A helical minibinder against a putative transcriptional regulator from Microvirga

The surface this binder covered, on a putative transcriptional regulator from Microvirga, ran from a largely hydrophobic patch among helices out toward neighbouring strands. The binder was a 63-residue miniprotein with two helices. All structures and binding outcomes here came from computational prediction, and none was measured.

Target sequence, possibly one domain of the protein: MARDHSSLQSKSRQEDGNISNLTERLRSILAGENVTLLAQRAGVSRASIYNILDGKAVSLTILSKILDTTGYSWTWLITGNGMPAAHWEQATTLVPRMKYVELEHGSGTLQPTGRHKLFETELLQELGLSPDNAGVISVSDDAMAPTMNPMDDVLIHLRECDLSQDELFAIAVDDQLTIRRAERAKGEASWILTAQRRDIPAIAVSDNLPVQVYGRVRWIGHKL

Starting binder: MIKKRIRDLKKVEKYFKKQRDKQDEKSADYKTAKKLIKKVKKNIKQLEKLEKELKKNGFDEKN

In silico complex, binder last:
Amino acid sequence: MARDHSSLQSKSRQEDGNISNLTERLRSILAGENVTLLAQRAGVSRASIYNILDGKAVSLTILSKILDTTGYSWTWLITGNGMPAAHWEQATTLVPRMKYVELEHGSGTLQPTGRHKLFETELLQELGLSPDNAGVISVSDDAMAPTMNPMDDVLIHLRECDLSQDELFAIAVDDQLTIRRAERAKGEASWILTAQRRDIPAIAVSDNLPVQVYGRVRWIGHKL
Amino acid sequence: MIKKRIRDLKKVEKYFKKQRDKQDEKSADYKTAKKLIKKVKKNIKQLEKLEKELKKNGFDEKN
Repeated sequence: MARDHSSLQSKSRQEDGNISNLTERLRSILAGENVTLLAQRAGVSRASIYNILDGKAVSLTILSKILDTTGYSWTWLITGNGMPAAHWEQATTLVPRMKYVELEHGSGTLQPTGRHKLFETELLQELGLSPDNAGVISVSDDAMAPTMNPMDDVLIHLRECDLSQDELFAIAVDDQLTIRRAERAKGEASWILTAQRRDIPAIAVSDNLPVQVYGRVRWIGHKL
Repeated sequence: MIKKRIRDLKKVEKYFKKQRDKQDEKSADYKTAKKLIKKVKKNIKQLEKLEKELKKNGFDEKN
């Protein structure tokens, strides 16, 4: 029952032609691979790969192993849309960008700018963050260089304002938002806020010399 | 752009369900299909949530 239209050329006359083109897209993935190395890395037989190149049916499990190994996208393979080498699209969450606004001498508030930064939702979940408690701040000084540099973005847990040992916190110093590492003073409940730069003096925190804390740094976007 | 990504992922979900339904429940391919269906459903749900957040915030993200 051969038809004159059995060519593998364009199927533009047929609806849902993306599924009929799956074999061609799969062959294009395999054309760039060393078959022996791919088989070894994916944990499949060389015969399985050659069967695919010959246009034979492939089990879903073998196909999954190949995509996991090569990093190619299921969406692209099945639909033809999207980027070929983007294995599984990640969900994203909007996090508001914040700015420091001074209200009184030595105090202020973080206010949303109306702009946002996108993060992978899974990253936020790993950090214990949600849109309700997360904000992004641009680093304004070099006090914590090279851990973070001016104009780097940092992700802040806005409700985590109790100081803790060796963690990084956003604070206000001289009417500017800055970031410091918290270290507990020996034998006291007080804290010392340190910069990474050695020429910047530490800030002692006590009941008599409180510092307003705007949140804990949970992630640093370091541009190189 | 998010709506198109959701539509494409729904096509992927349909493909995995079709592959699952062809297989015996104890086969490796059935189990693989179930795993892939779970992952694609998670991705769709996350994109639908992002779309709602963009609308609620009036954010114009054109990437």

In the starting model, the binder's first helix laid Val12, Tyr15 and Phe16 around target Ile78. On its second helix, Asp29 and Thr32 hydrogen-bonded to target Thr61, Leu36 met target Leu60 and Trp74, and Leu50 and Leu54 reached target Leu94. Each candidate was compared with the parent sequence, the best design up to that point. Residues below belong to the binder unless marked as the target's.

The first candidate changed Gln46 to Tyr and Lys56 to Tyr, and computed binding went up. Gln46 had only grazed target Ala91, whereas the tyrosine rested against target Gln90 and Pro131 in a shifted pose. Position 56 made no lasting contact either way. The broad ring at 46 may have covered more surface, though neither substitution was tested alone. This became the parent sequence.

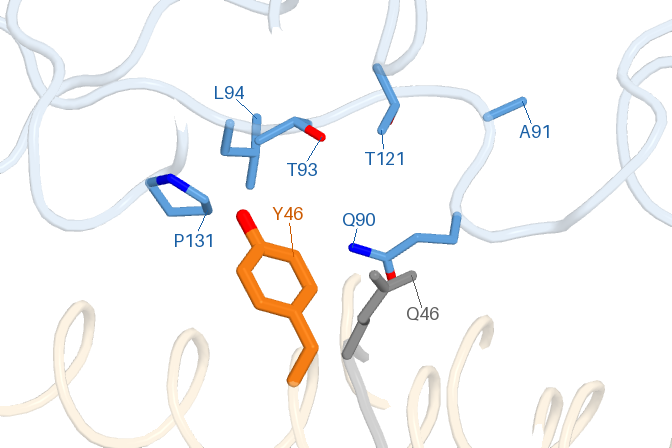
Gln46 to Tyr near target Gln90, Ala91 and Pro131, with the old side chain gray, the new one orange and target residues blue. Here and below, any dashes link polar atoms that lie close in one sampled model; the discussion ignores those that don't recur across predictions.

With Asn43 to Arg, Leu54 to Met and Glu61 to Asp, computed binding held level. The pose moved, position 43 lost its faint contact with target Trp88 and Gln90, and position 54 left target His116. Position 61 remained off the interface. The lost contacts apparently mattered little, and the parent sequence was kept.

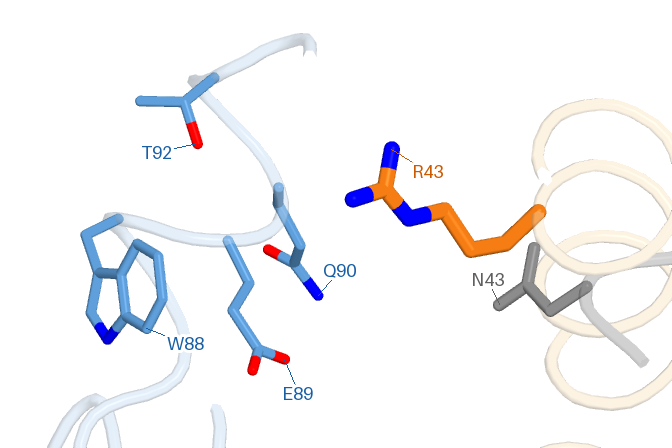
Asn43 to Arg, with target Trp88, Glu89 and Gln90.

Combining Asp8 to Gln, Lys11 to Glu, Phe16 to Met and Ala33 to Ser sent computed binding sharply down. No reliable complex was predicted. In the parent sequence, Asp8 had hydrogen-bonded to target Asn81, Lys11 had lain against target Thr79, Phe16 had covered target Trp74 and Ile78, and Ala33 had brushed target Leu60. Losing the ring or the short polar anchor could have explained the drop.

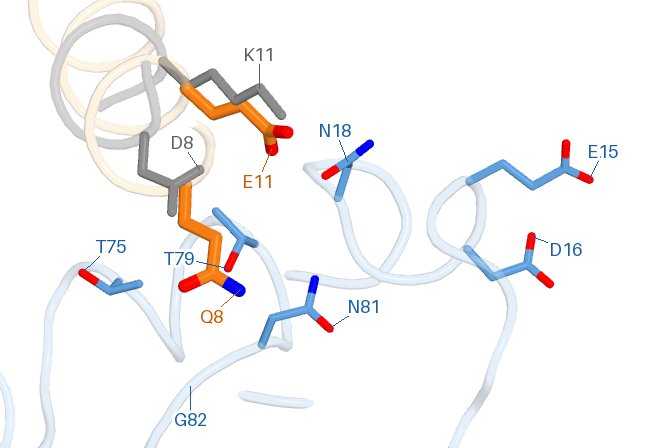
Asp8 to Gln and Lys11 to Glu, with target Thr75, Thr79 and Asn81.

The next candidate carried Arg5 to Asp, Tyr15 to Arg, Phe16 to Tyr and Asp60 to Ser. Computed binding fell steeply, and the binder's placement was uncertain. Tyr15 had sat against target Leu22 and Ile78, so this put a charge, and a hydroxyl at 16, into a nonpolar patch. Asp5 might also have repelled target Glu89, which Arg5 had skimmed. Asp60 had been clear of the target.

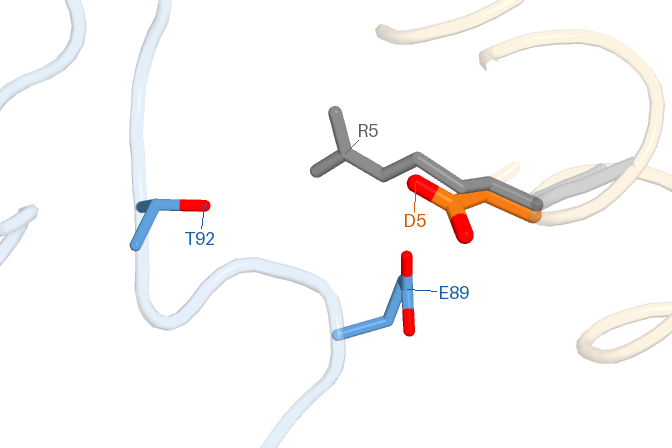
Arg5 to Asp, laid onto the parent sequence's pose, with target Glu89 and Thr92.

After Asp8 to Ser, Phe16 to Leu and Ala33 to Leu, computed binding went down a long way. The model could not settle on a binding position. Serine may have been too short to reach target Asn81, and leucine a poor stand-in for the ring against target Trp74. Extra bulk at 33 could also have crowded target Leu60.

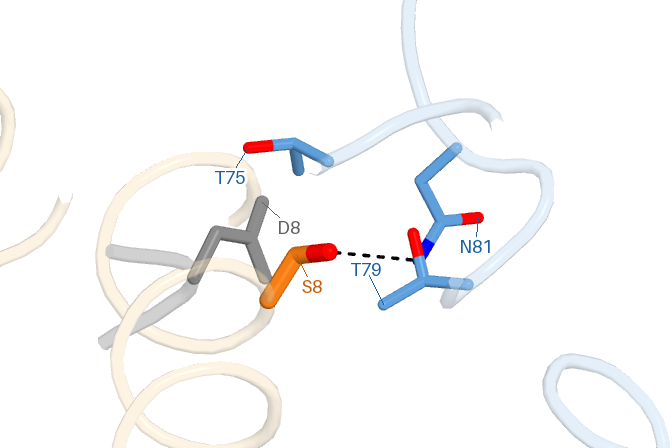
Asp8 to Ser, with target Thr75, Thr79 and Asn81.

Val12 to Asn together with Asp60 to Thr lowered computed binding greatly. Val12 had nestled against target Thr75 and Ile78. In a shifted pose, the asparagine still touched target Ile78 and hydrogen-bonded to target Thr75, while the second helix gained contacts on the strands. Position 60 made no stable contact, so the likelier cost was an amide in a greasy site. A new hydrogen bond need not repay the loss of water around a polar group.

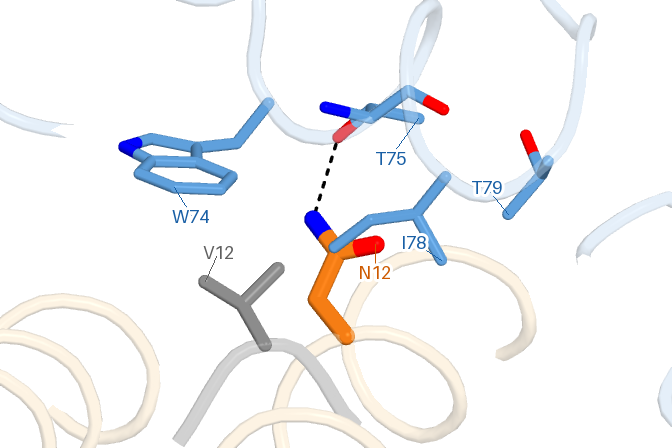
Val12 to Asn, with target Trp74, Thr75 and Ile78.

Another candidate took Leu54 to Met, Asp60 to Pro and Glu61 to Asp, leaving computed binding about the same. Position 54 again came off target His116, while Leu50 found target Leu118 as the pose adjusted. Positions 60 and 61 stayed off the target, and even proline was tolerated so near the chain's end.

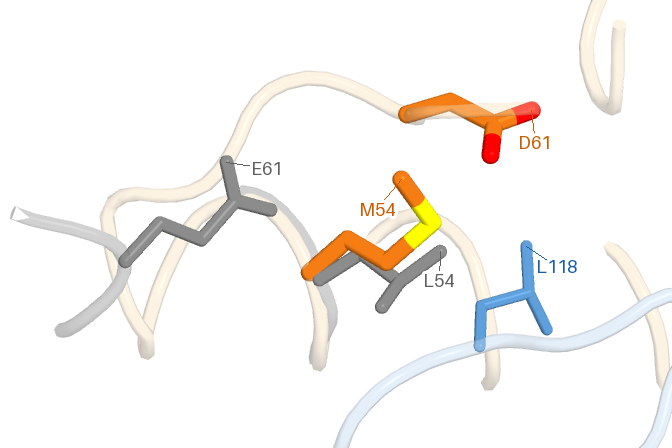
Glu61 to Asp and Leu54 to Met, with the old binder laid onto the new pose and target Leu118 shown.

Leu54 to Met and Glu61 to Asp by themselves made no real difference to computed binding. The contact with target His116 disappeared, and a shift brought Tyr15 against target Ile19. This suggested that the contact at 54 was dispensable.

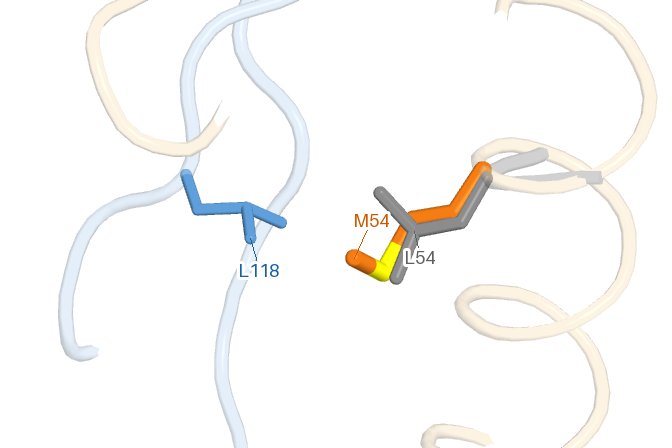
Leu54 to Met, with the old binder laid onto the new pose and target Leu118 shown.

When Asp29 to Glu, Leu36 to Pro, Asn43 to Gln and Glu61 to Asp were combined, computed binding went far down. No dependable pose emerged. Asp29 had hydrogen-bonded to the backbone of target Leu60 and Thr61, a geometry that a longer side chain could upset. Proline at 36 probably disrupted the helix, besides removing the leucine that met target Leu60 and Trp74. Positions 43 and 61 had made little or no contact.

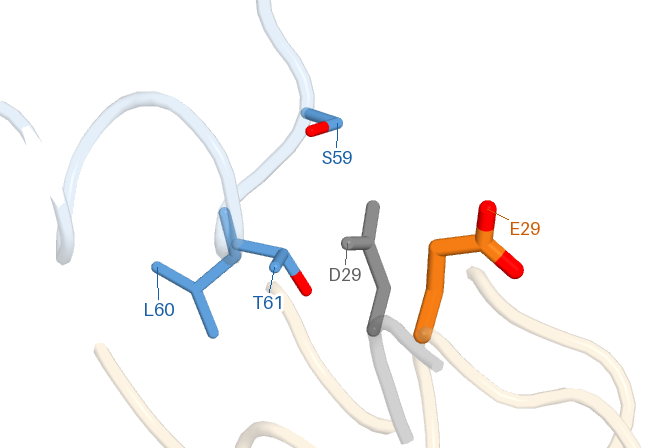
Asp29 to Glu, laid onto the parent sequence's pose, with target Ser59, Leu60 and Thr61.

Pairing Lys11 to Arg with Glu61 to Asp left computed binding essentially unchanged. Arginine lay against target Thr79 as lysine had, so either long, basic side chain seemed to serve. Further along, Leu50 reached target Leu118 and Glu53 met target Arg115 and His116, without a net benefit. The first candidate remained the parent sequence.

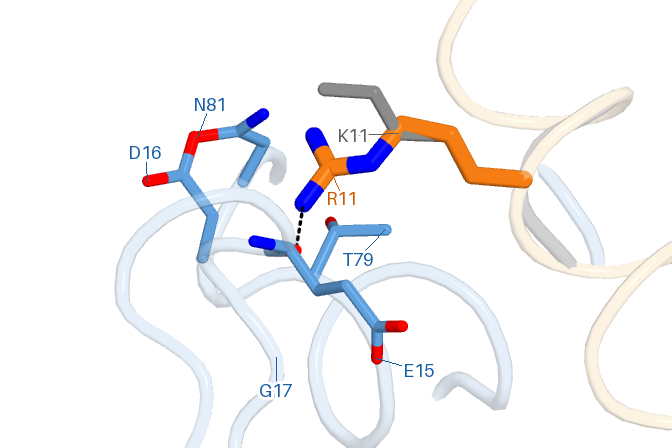
Lys11 to Arg, with the old binder laid onto the new pose, near target Thr79 and Asn81.

Next came Leu47 to Asn, Lys49 to Leu and Leu50 to Ile, and computed binding rose. Positions 47 and 49 had lacked stable contacts, but in the new pose Asn47 hydrogen-bonded to target Gln90 and Leu49 leaned on target Leu94. Ile50 spanned target Thr92, Leu94 and Leu118, where leucine had reached only target Leu94. Tyr46 also gained a hydrogen bond to that residue's backbone. Fuller hydrophobic cover of the strands was a plausible cause, and all three substitutions entered the parent sequence.

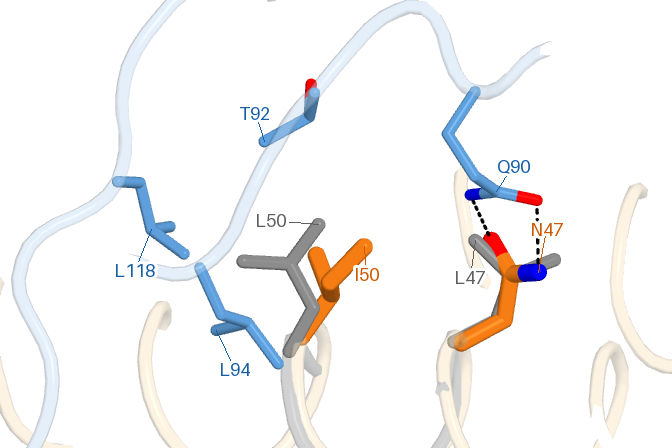
Leu50 to Ile and Leu47 to Asn, with the old binder laid onto the new pose, near target Gln90, Leu94 and Leu118.

Making Arg5 to Phe, Gln23 to Asn, Val40 to Thr and Asn43 to Lys pushed computed binding up. Arg5 had just reached target Gln90, whereas Phe5 settled against target Thr75 and Glu89. Position 43 traded a hydrogen bond with target Gln90 for a salt bridge to target Glu89. Loop position 23 stayed off the interface. The ring and charge pair may have outweighed losses at target Trp88, from Lys39 and position 40, and at target Gln90, from Tyr46 and Asn47. All four substitutions were carried forward.

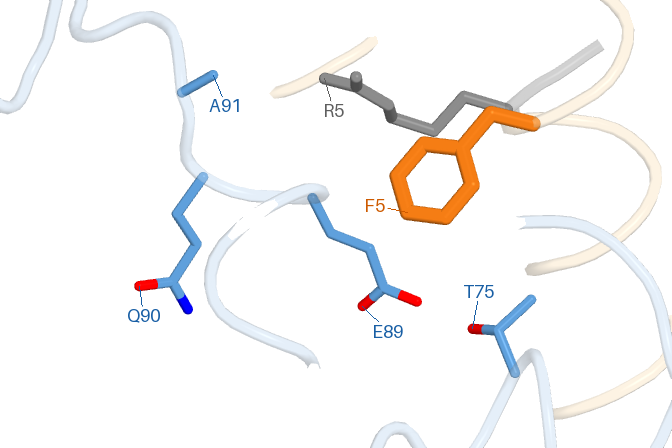
Arg5 to Phe, with target Thr75, Glu89 and Gln90.

With Leu9 to Phe, Tyr15 to Val and Tyr46 to Phe, computed binding went down. Valine kept target Ile78 and touched target Leu8, but lost target Ile19 and Leu22. Phe9, whose predecessor had skimmed target Thr75, met target Glu89, while Phe5 lost its contacts. Phe46 lay along target Thr92 to Leu94 without tyrosine's hydrogen bond. The smaller side chain at 15 and competition between the rings at 5 and 9 were both possible causes.

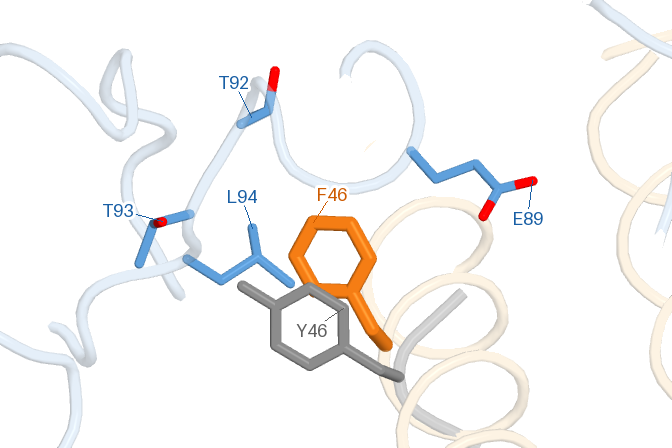
Tyr46 to Phe, with target Thr92, Thr93 and Leu94.

A candidate with Phe5 to Gln and Tyr56 to Arg showed a drop in computed binding. Gln5 hydrogen-bonded to the backbone of target Glu89 but gave up the ring's contact with target Thr75. Tyr56 had by now come to rest on target Arg115, so arginine there brought two positive charges together. Either change could have been responsible.

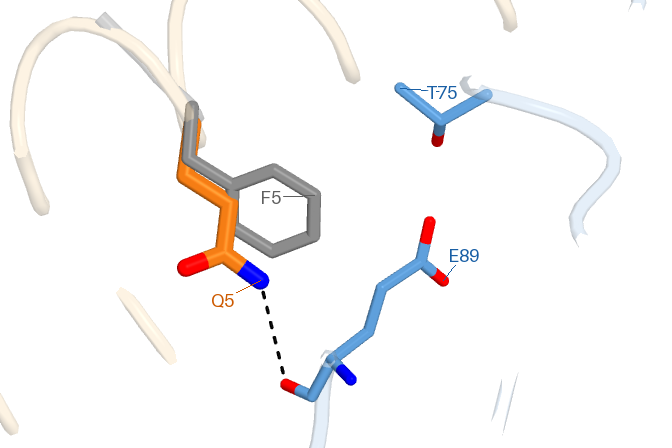
Phe5 to Gln, with target Thr75 and Glu89.

Under Lys22 to Ala, Tyr46 to Lys and Leu54 to Met, computed binding stayed roughly where it was. Position 22 remained off the interface, and methionine met target Leu118 as leucine had. Lys46 only brushed target Thr92 and Leu94 and lacked the backbone hydrogen bond, which suggested that Tyr46 was not essential in this background. The parent sequence stood.

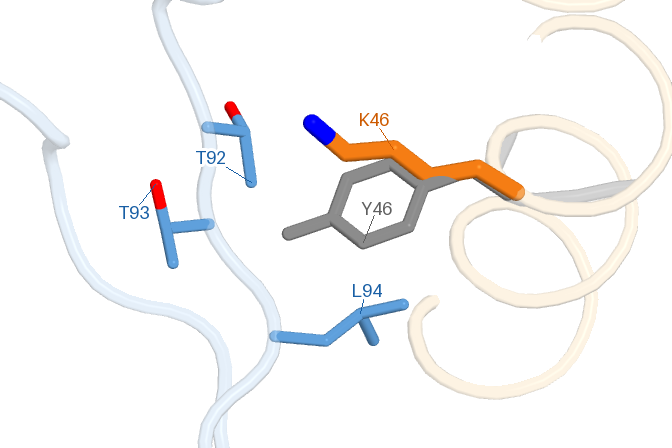
Tyr46 to Lys, with target Thr92, Thr93 and Leu94.

The best design was the candidate that introduced Phe5, Asn23, Thr40 and Lys43, on top of Tyr46, Tyr56, Asn47, Leu49 and Ile50. Its computed binding was far above that of the start, and its interface was predicted with confidence.

Final binder: MIKKFIRDLKKVEKYFKKQRDKNDEKSADYKTAKKLIKKTKKKIKYNELIEKELKYNGFDEKN

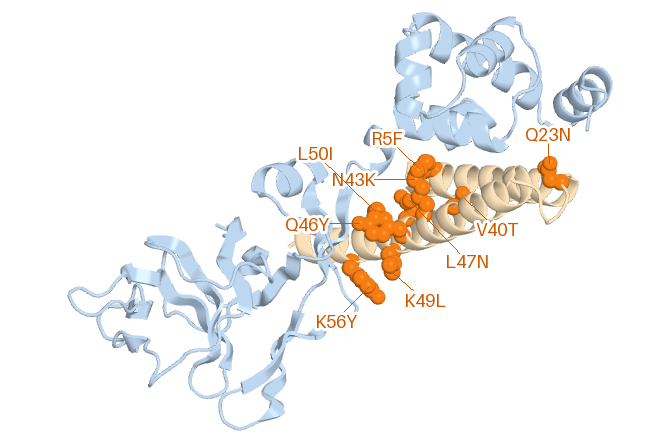
The whole final complex, with the target pale blue, the binder pale orange and side chains that differ from the start as orange spheres.

On the target's helices, the predictions favored nonpolar Val12 and Leu36 and aromatic Tyr15 and Phe16 over target Leu22, Leu60, Trp74 and Ile78. Short polar side chains bordered this patch, with Asp8 at target Asn81 and Asp29 and Thr32 at target Thr61. They also favored a ring at 5 against target Thr75, lysine at 43 opposite target Glu89, and aliphatic residues at 49 and 50 over target Leu94 and Leu118, with Glu53 and Tyr56 beside target Arg115. Positions 46 and 54 and the tail allowed some variety, as did 11 between lysine and arginine.

The predictions argued against polar groups at 12, 15 or 16, a smaller residue at 15, loss of the phenylalanine at 16, changes to Asp8 or Asp29, proline in mid-helix, and positive charge facing target Arg115. Because substitutions always came in groups, each of these preferences remained an inference.